Side-chain edits in a minibinder for a Streptomyces DUF11 domain-containing protein

The target was a DUF11 domain-containing protein from Streptomyces, modeled with this sequence: MMTMRRAAVAVSVAVATVVGTGGGAGAVAPEADVAHHGYATLSGDRLDVLVLTHNHGPSALEDVTLRVEVSVPLVSAGRRLPAGCVWGGERTVLCSTGALPADGERRETLLDLRTAGTTHEVTVHVTTAWNGGATDRSPENDDHRVLVPATGDPYVF

The starting minibinder had this sequence: QFTDTMMRILVIYLETNPKERPELREKAKKKVKKYYGVSDEEFDKKYEEKKEKYKDFIEEELKKLQ

Computed backbone of the complex, before any changes:
């Protein structure tokens, strides 16, 4: 069973501009290729999700919004999300990854969630909600659906 | 602390997701108030500020869904 790690601290950005690589000379959107991988575990009502986000470039990204959606409602009462995360609905968590340099270190997002009630399985859908306004060069690695039976074992994506 | 980054995330997500129902903004506002103490008035003010700030991006994304 894998150990959870704290996600990156939220960065408050007072920006008047849409995040992209600086100094665009041609007025074209920068290109980037964001990939998500990781795993999820479900035991009882405890749903743990680890997402490792990487940017293959060629442009660096100042921030990316990760979307994690679960097939059942989540408990938010009395529970805080990691810094940089917000609830997007009853089933949805949205998180800032922070900066993603081209071919840089992966950014970790660790979610310790509780499902509303006990279920034998859930589906976890991991996507990019916003990539800083970049053009997505290769979309197949930033949209994953994983079935997570209530076994306590990790299910990778 | 409910940060500027968190409001940007919420605004862009809700405004660019066509499956979003108008009620999702109100649910998000309730949660932000509950967990961060942001008043309804402050939430709406900040929400509209971010919606205007990112309006060109939002409009372009919505065109892709047409």
């Amino acid at each position: 069973m894998m150990t959870m790690r704290r996600a990156a601290v939220a960065v408050s950005v007072a920006v008047a501009t849409v995040v992209g690589t600086g100094g665009g000379a041609g007025a074209v959107a920068p290109e980037a290729d964001v990939a998500h991988h990781g795993y999820a575990t479900l035991s009882g009502d405890r749903l743990d999700v680890l997402v490792l986000t990487h940017n293959h470039g060629p442009s660096a990204l100042e921030d990316v919004t990760l979307r994690v959606e679960v097939s059942v409602p989540l408990v938010s009462a009395g529970r805080r999300l990691p810094a940089g995360c917000v609830w997007g609905g009853e089933r949805t968590v949205l998180c800032s990854t922070g900066a993603l340099p081209a071919d840089g270190e992966r950014r970790e997002t660790l979610l310790d969630l509780r499902t509303a009630g006990t279920t034998h399985e859930v589906t976890v859908h991991v996507t990019t909600a916003w990539n800083g306004g970049a053009t997505d060069r290769s979309p197949e690695n930033d949209d994953h659906r994983v079935l997570v039976p209530a076994t306590g074992d990790p299910y990778v994506f | 602390q409910f940060t500027d980054t968190m409001m940007r995330i919420l605004v862009i997500y809700l405004e660019t997701n066509p499956k979003e129902r108008p009620e999702l903004r109100e649910k998000a506002k309730k949660k932000v108030k509950k967990y961060y103490g942001v008043s309804d008035e402050e939430f709406d003010k900040k929400y509209e500020e971010k919606k205007e700030k990112y309006k060109d991006f939002i409009e372009e994304e919505l065109k892709k869904l047409q």

Every structure and binding outcome described here was predicted by computation, and none was measured.

The first candidate carried T5Y, in helix 1 of the binder, where Thr5 only grazed the target's Asp63 and Ser96. With T5Y in place, predicted binding was weaker than for the starting design, which remained the parent sequence, the best so far and the basis for the next candidate. The variant could not be placed reliably on the target. An aromatic ring may have been hard to accommodate at this edge of the interface.

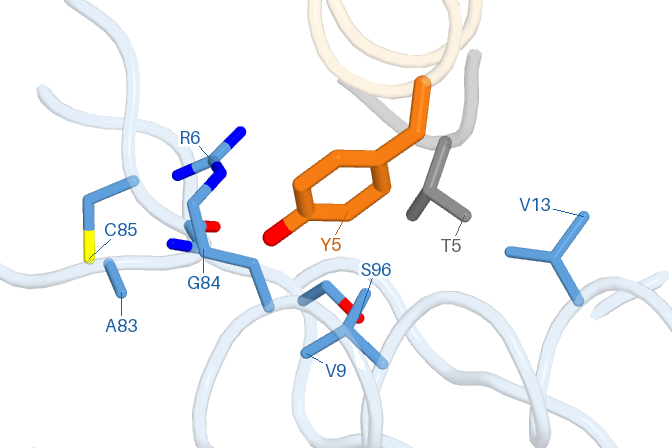
The T5Y edit near target residues Gly84, Cys85 and Ser96, with the old side chain in gray, the new one in orange and the target's residues in blue. Here and below, any dashes link polar atoms that lie close in one sampled model; the text follows the consensus of the predictions, so the two can differ.

The next candidate was I9Y+L10S, also in helix 1. Ile9 rested against the target's strand residues Thr65, Leu94 and Ser96, while Leu10 brushed its Val86 and Trp87. Upon I9Y+L10S, the complex was predicted to form less readily, and the pair was dropped. No dependable binding geometry emerged. Tyrosine may have crowded a site suited to isoleucine, or serine may have removed useful nonpolar surface, but the effects could not be separated.

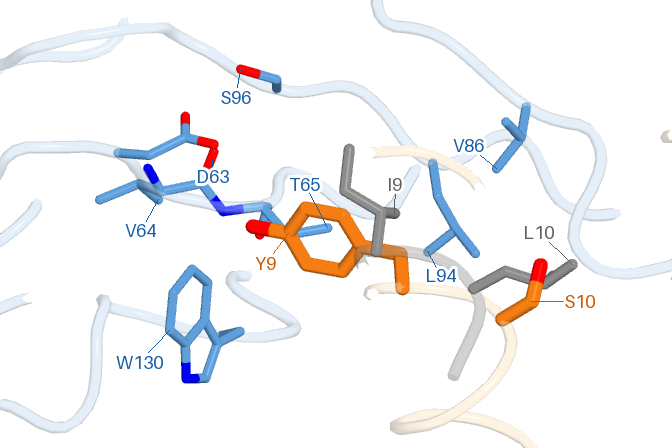
The I9Y+L10S variant laid onto the parent's pose, with target residues Thr65, Val86, Leu94 and Ser96.

In I12F+K53W, one edit replaced Ile12 of helix 1, which lay against the target's Trp130, and the other replaced Lys53 of helix 3, which had no lasting contact with the target. The computed verdict was that binding worsened, and the parent sequence stood. The model was too uncertain to assign new contacts. Phenylalanine possibly fitted the target's tryptophan less well, although either edit could have been responsible.

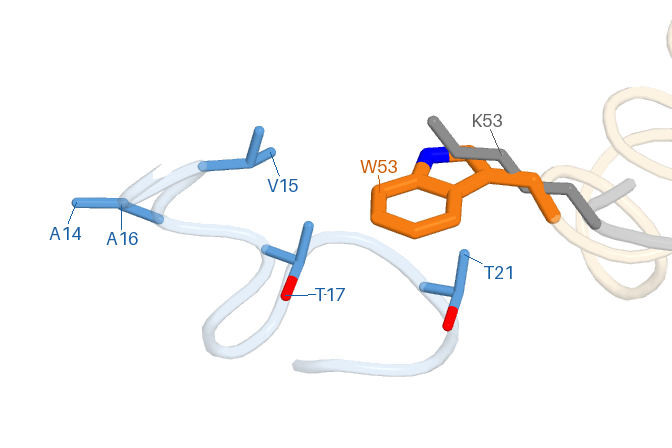
The K53W edit, with target residues Ala14, Val15, Ala16 and Thr17.

The edit M6W exchanged a flexible side chain in helix 1 for a rigid one. Met6 lay across the target's Gly84 and Val86. For predicted binding, M6W was detrimental, and it was not kept. The position of the tryptophan remained unresolved, but a broad indole ring would plausibly adapt to this surface less easily than methionine.

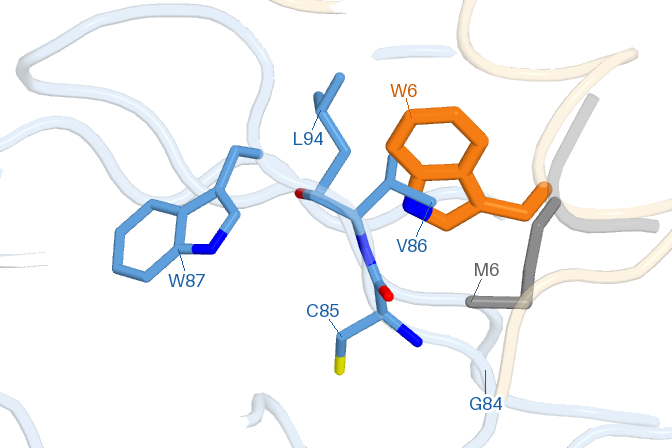
The M6W variant laid onto the parent's pose, with target residues Gly84, Cys85 and Val86.

Another candidate, T5E, returned to the binder's Thr5 and its glancing contact with the target's Asp63 and Ser96. Predicted affinity for the T5E variant went down, so threonine stayed. There was no trustworthy structure to inspect. Repulsion from the target's Asp63 was conceivable, but since tyrosine had also fared worse, a preference for a small residue was the simpler inference.

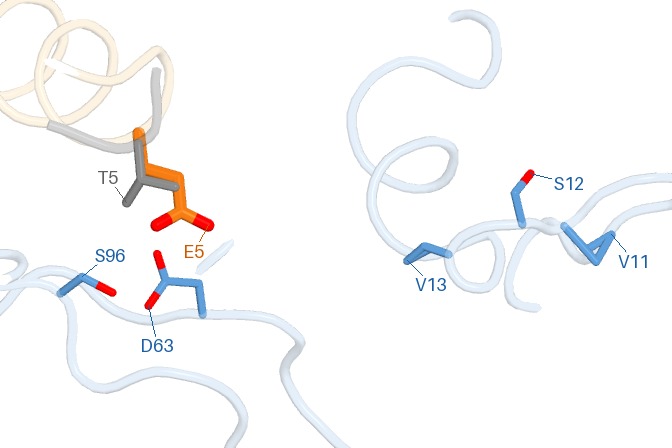
The T5E edit, with target residues Asp63 and Ser96.

The edit Y13S shortened Tyr13 of helix 1, whose side chain met the target's Arg67, Gly88, Thr92 and Leu94. Modeling suggested that Y13S loosened binding relative to the parent sequence, which was retained. The variant found no well-defined placement. Serine was probably too short to reach the surface that tyrosine had covered.

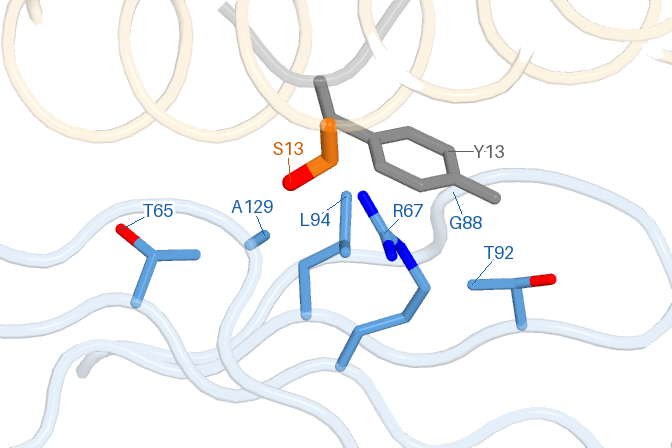
The Y13S edit, with target residues Arg67, Gly88, Thr92 and Leu94.

Near the start of helix 1, D4F replaced Asp4, which made no consistent contact with the target. With D4F in place, computed binding was weaker than for the parent sequence, and the edit was discarded. The bound arrangement was uncertain, and the contacts offered no explanation for the loss.

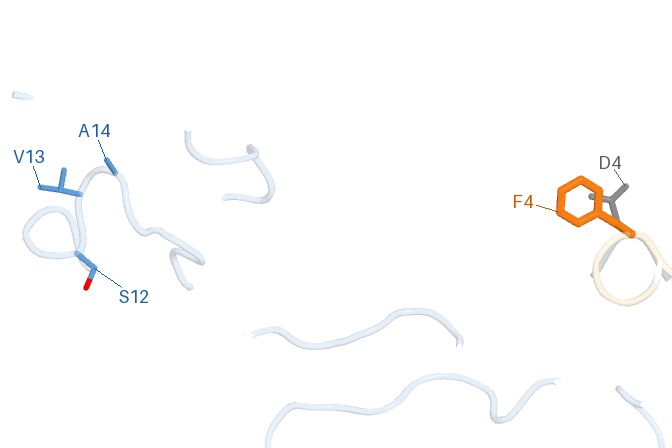
The D4F edit, with target residues Ser12, Val13 and Ala14.

In helix 2, K27Y replaced Lys27, which formed a salt bridge with Glu90 in a target loop. Upon K27Y, the complex was predicted to form far more readily, and this candidate became the parent sequence. Tyr27 lay against the target's Gly89 and Glu90 and made a hydrogen bond to the Gly89 backbone. The binder's Leu10 also settled onto the target's Val86. Glycine leaves the main chain accessible, so a flat ring tipped with a hydroxyl can both cover it and bond to it. That combination was probably worth more than a salt bridge competing with water.

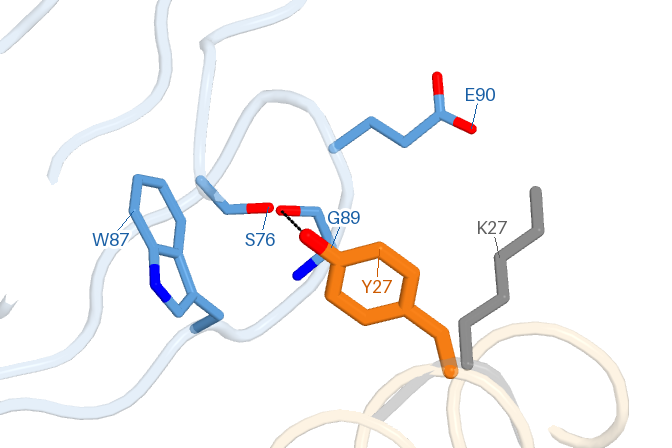
The K27Y edit, with target residues Ser76, Trp87, Gly89 and Glu90.

The edit F57Y added a hydroxyl to Phe57 of helix 3, which leaned on the target's Trp130 and Gly133. The predicted verdict was greatly improved binding, and F57Y joined K27Y in the parent sequence. Tyr57 touched the same residues as before, so the contacts did not explain the size of the gain. A more polar ring may have suited a partly exposed site.

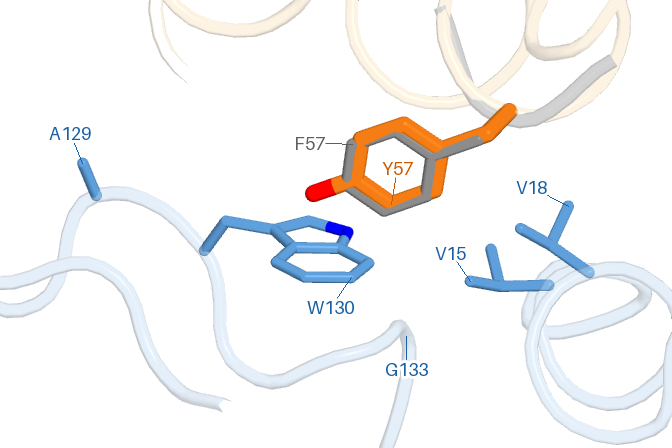
The F57Y edit, with the earlier binder laid onto the new pose beside target residues Ala129, Trp130 and Gly133.

Further along helix 3, E60K reversed the charge of Glu60, which had no regular partner on the target. For modeled binding, E60K was essentially neutral, and the parent sequence was unchanged. Lys60 found no partner either, as would be expected for a position outside the interface.

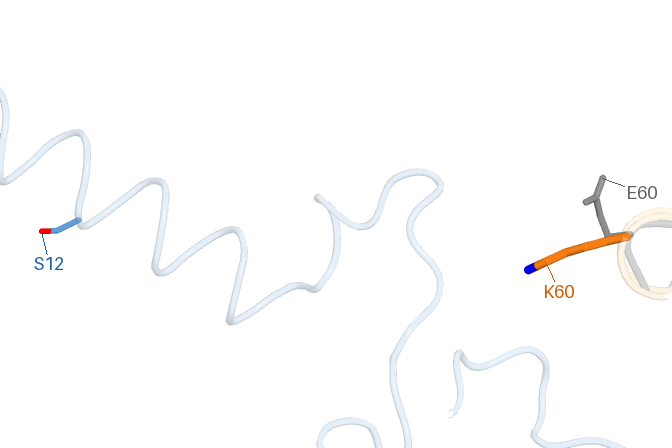
The E60K edit, with target residue Ser12.

The candidate K34E+Y35F altered neighbors in helix 2. Lys34 skimmed the target's Ala77, and Tyr35 was hydrogen-bonded to the target backbone at Ser76 and Gly78. Predicted affinity for this variant went up, and both edits entered the parent sequence. Glu34 now bonded to the backbone of the target's Gly78. Phe35 nestled against the target's Gly78, Arg79, Arg80 and Trp87, with a backbone hydrogen bond to Arg80.

Other contacts adjusted as well. The binder's Tyr27 gained a hydrogen bond to target Ser76 and contact with Gly88, its Lys31 came to rest on Ser76, and its Tyr13 left Gly88. Losing the hydroxyl may have freed the ring at position 35 to lie along the loop while glutamate took over a backbone bond, but neither edit was examined alone.

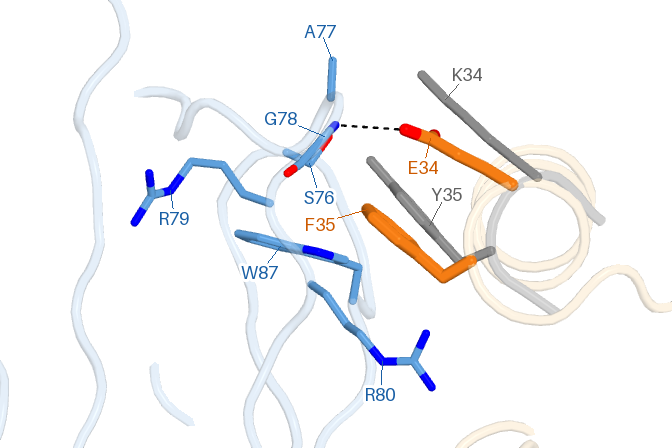
The K34E+Y35F edits, with target residues Ser76, Ala77, Gly78, Arg79, Arg80 and Trp87.

The same helix received A28W+K31Y. Ala28 scarcely reached the target's Trp87, whereas Lys31 lay against Ser76 and Trp87 of the target and was hydrogen-bonded to the serine. The modeled complex suggested that the pair greatly loosened binding, and it was not carried forward. Trp28 contacted target Val86 and Trp87 and bonded to the Trp87 backbone, but Tyr31 only grazed target Arg79, and the whole binder shifted. Its Ile9 gained contact with target Val86, and its Tyr13 and Leu24 with Gly88, while its Leu10 lost Val86 and its Tyr13 lost Arg67 and Thr92. The added bulk apparently made local contacts at the expense of the overall fit.

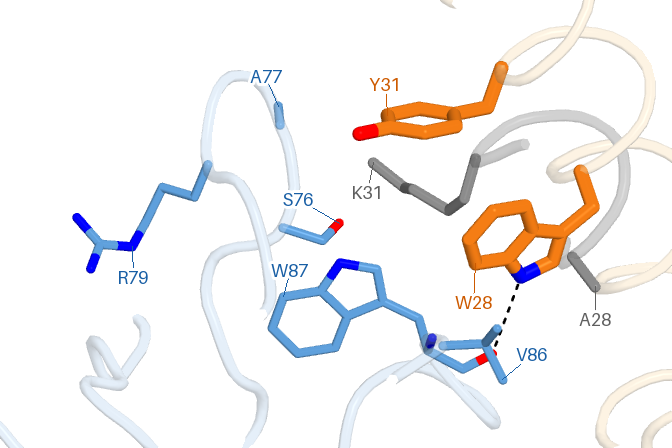
The A28W+K31Y edits, with target residues Ser76, Arg79, Val86 and Trp87.

The edit E60K was then made in the updated parent sequence, where Glu60 still lacked a persistent target contact. With E60K in place, predicted binding was about the same, and glutamate was retained. Lysine again made no lasting contact, suggesting that charge mattered little here.

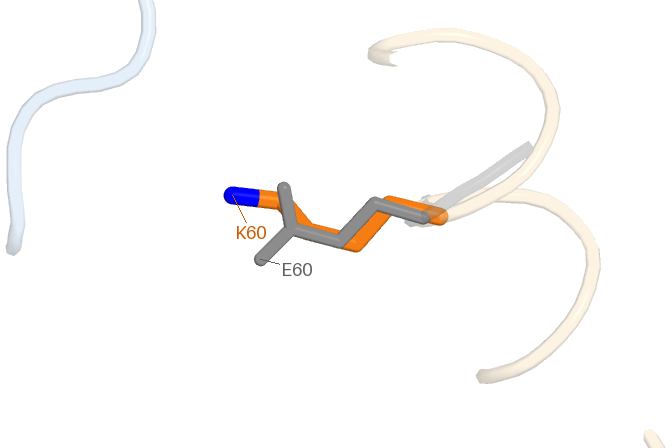
The E60K edit, with no target residue close enough to be drawn.

The candidate Y13Q put a neutral amide in place of the binder's Tyr13, which now contacted the target's Arg67, Thr92 and Leu94. Upon Y13Q, the complex was predicted to form far less readily, and tyrosine stayed. No reliable bound structure was obtained. Like serine, glutamine presumably gave up the ring's packing without supplying a comparable attraction.

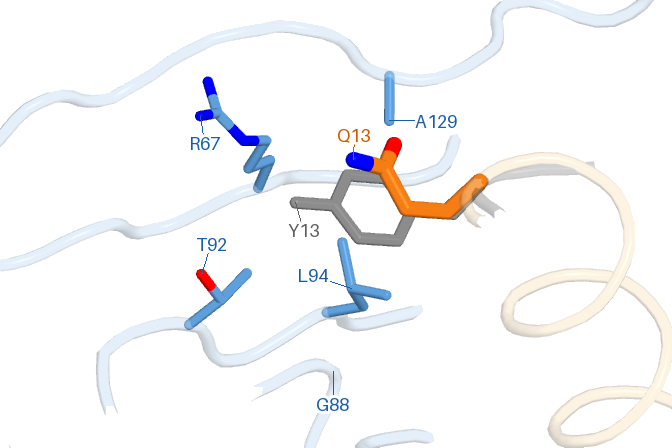
The Y13Q variant laid onto the parent's pose, with target residues Arg67, Thr92 and Leu94.

In R8H+I9Y, both edits fell in helix 1. Arg8 formed a salt bridge with the target's Asp63 and lay against its Trp130, while Ile9 sat on its Thr65, Leu94 and Ser96. The computed verdict was that binding worsened sharply, and both edits were set aside. The new side chains could not be located with confidence. Histidine, shorter and mostly uncharged, would be unlikely to preserve the salt bridge. I9Y had now appeared in two weaker candidates, which cast suspicion on it without isolating its effect.

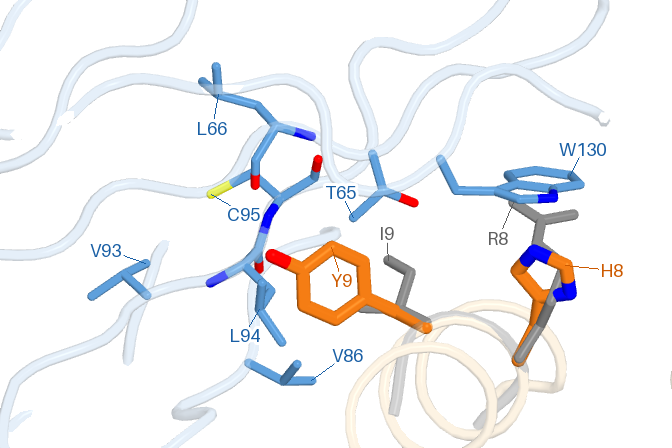
The R8H+I9Y variant laid onto the parent's pose, with target residues Thr65, Leu94 and Trp130.

The candidate M6R+R8K changed the binder's Met6, then resting on target Val86, together with its Arg8, the partner of target Asp63 and Trp130. For predicted binding, the pair was detrimental, and the parent sequence stood. Lys8 kept the salt bridge and the tryptophan contact, while Arg6 touched Val86 and bonded to the target backbone at Pro82 and Cys85. The binder's Ile9 gained Val86, its Tyr13 gained a hydrogen bond to target Arg67 but lost Thr92, and its Lys31 lost target Trp87. The new bonds may not have repaid the lost packing and the cost of bringing a charge against valine, although the share of each edit was unknown.

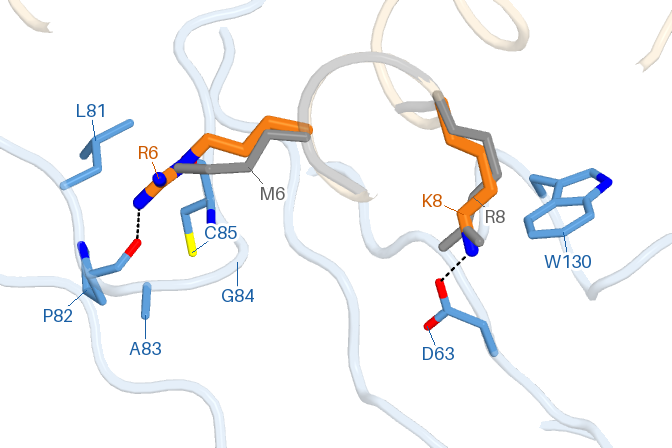
The M6R+R8K edits, with target residues Asp63, Pro82, Cys85 and Trp130.

The edit Y13E introduced a carboxylate where the binder's Tyr13 met the target's Arg67, Thr92 and Leu94. Predicted affinity for the Y13E variant stayed about the same, and the parent sequence kept tyrosine. Glu13 formed a salt bridge with Arg67 and still touched Leu94. Since the similarly sized glutamine had fared far worse in the same parent, the charge pairing probably compensated for the missing ring.

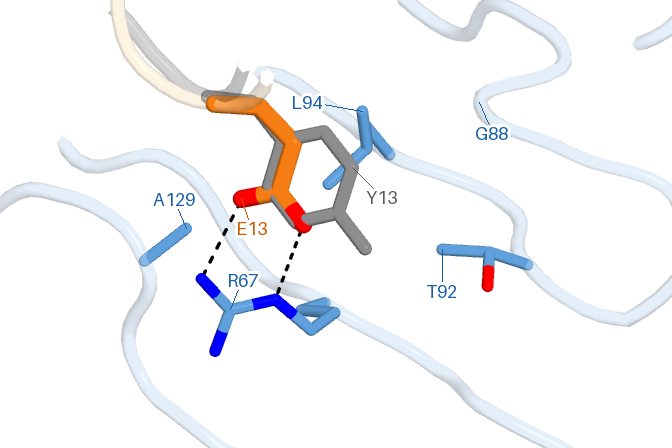
The Y13E edit, with target residues Arg67, Thr92 and Leu94.

In helix 2, K31H replaced Lys31, which bonded to the target's Ser76 and lay against both that residue and Trp87. The modeled complex suggested that K31H left binding essentially unchanged, and it was not adopted. His31 reproduced the lysine's contacts, although the binder's Phe35 lost target Trp87 and its Tyr57 lost target Gly133. Position 31 thus seemed to depend more on fit and hydrogen bonding than on a full positive charge.

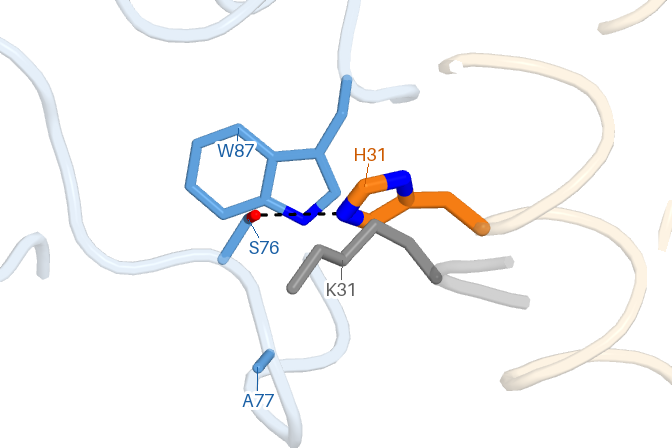
The K31H edit, with target residues Ser76, Ala77 and Trp87.

The best design overall carried K27Y+K34E+Y35F+F57Y. It had a confidently modeled interface and was predicted to bind far better than the starting design.

Its sequence was: QFTDTMMRILVIYLETNPKERPELREYAKKKVKEFYGVSDEEFDKKYEEKKEKYKDYIEEELKKLQ

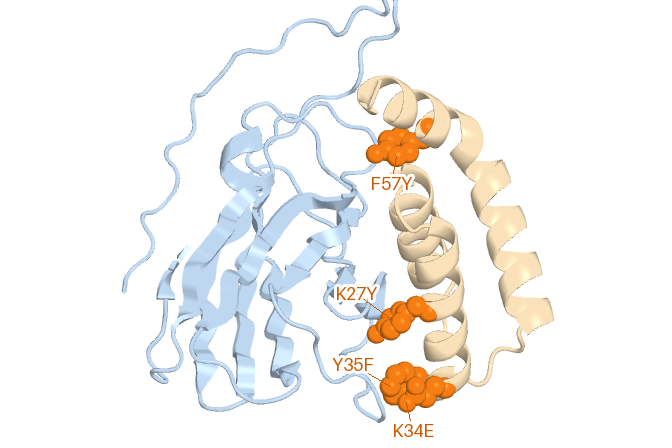
The final complex, with the target in pale blue, the binder in pale orange and the side chains of K27Y+K34E+Y35F+F57Y as orange spheres.

Along helix 1, the predictions favored moderately sized nonpolar side chains against the target's strands: Met6 and Leu10 on Val86, Ile9 on Thr65, Leu94 and Ser96, and Ile12 on Trp130. Beside these, they favored arginine at binder position 8 for target Asp63 and Trp130, and at position 13 either a tyrosine to pack against target Arg67 or a glutamate to pair with it.

The largest predicted gains came from tyrosine at binder position 27, covering and bonding to the target backbone around Gly89, and tyrosine at position 57, against target Trp130 and Gly133. The target loop from Ser76 to Arg80 was best served by the binder's Glu34 and Phe35 together, with lysine or histidine at position 31 bonding to Ser76. Charge at binder position 60 made little difference.

The predictions disfavored phenylalanine at binder position 4, tyrosine or glutamate at 5, tryptophan at 6, and serine or glutamine at 13. On the less direct evidence of paired edits, they also disfavored large aromatic residues at 9, 12, 28 and 31, arginine at 6, serine at 10, and replacement of Arg8. Added hydrogen bonds brought no predicted advantage in the candidates that crowded helix 2 or put a charge at position 6.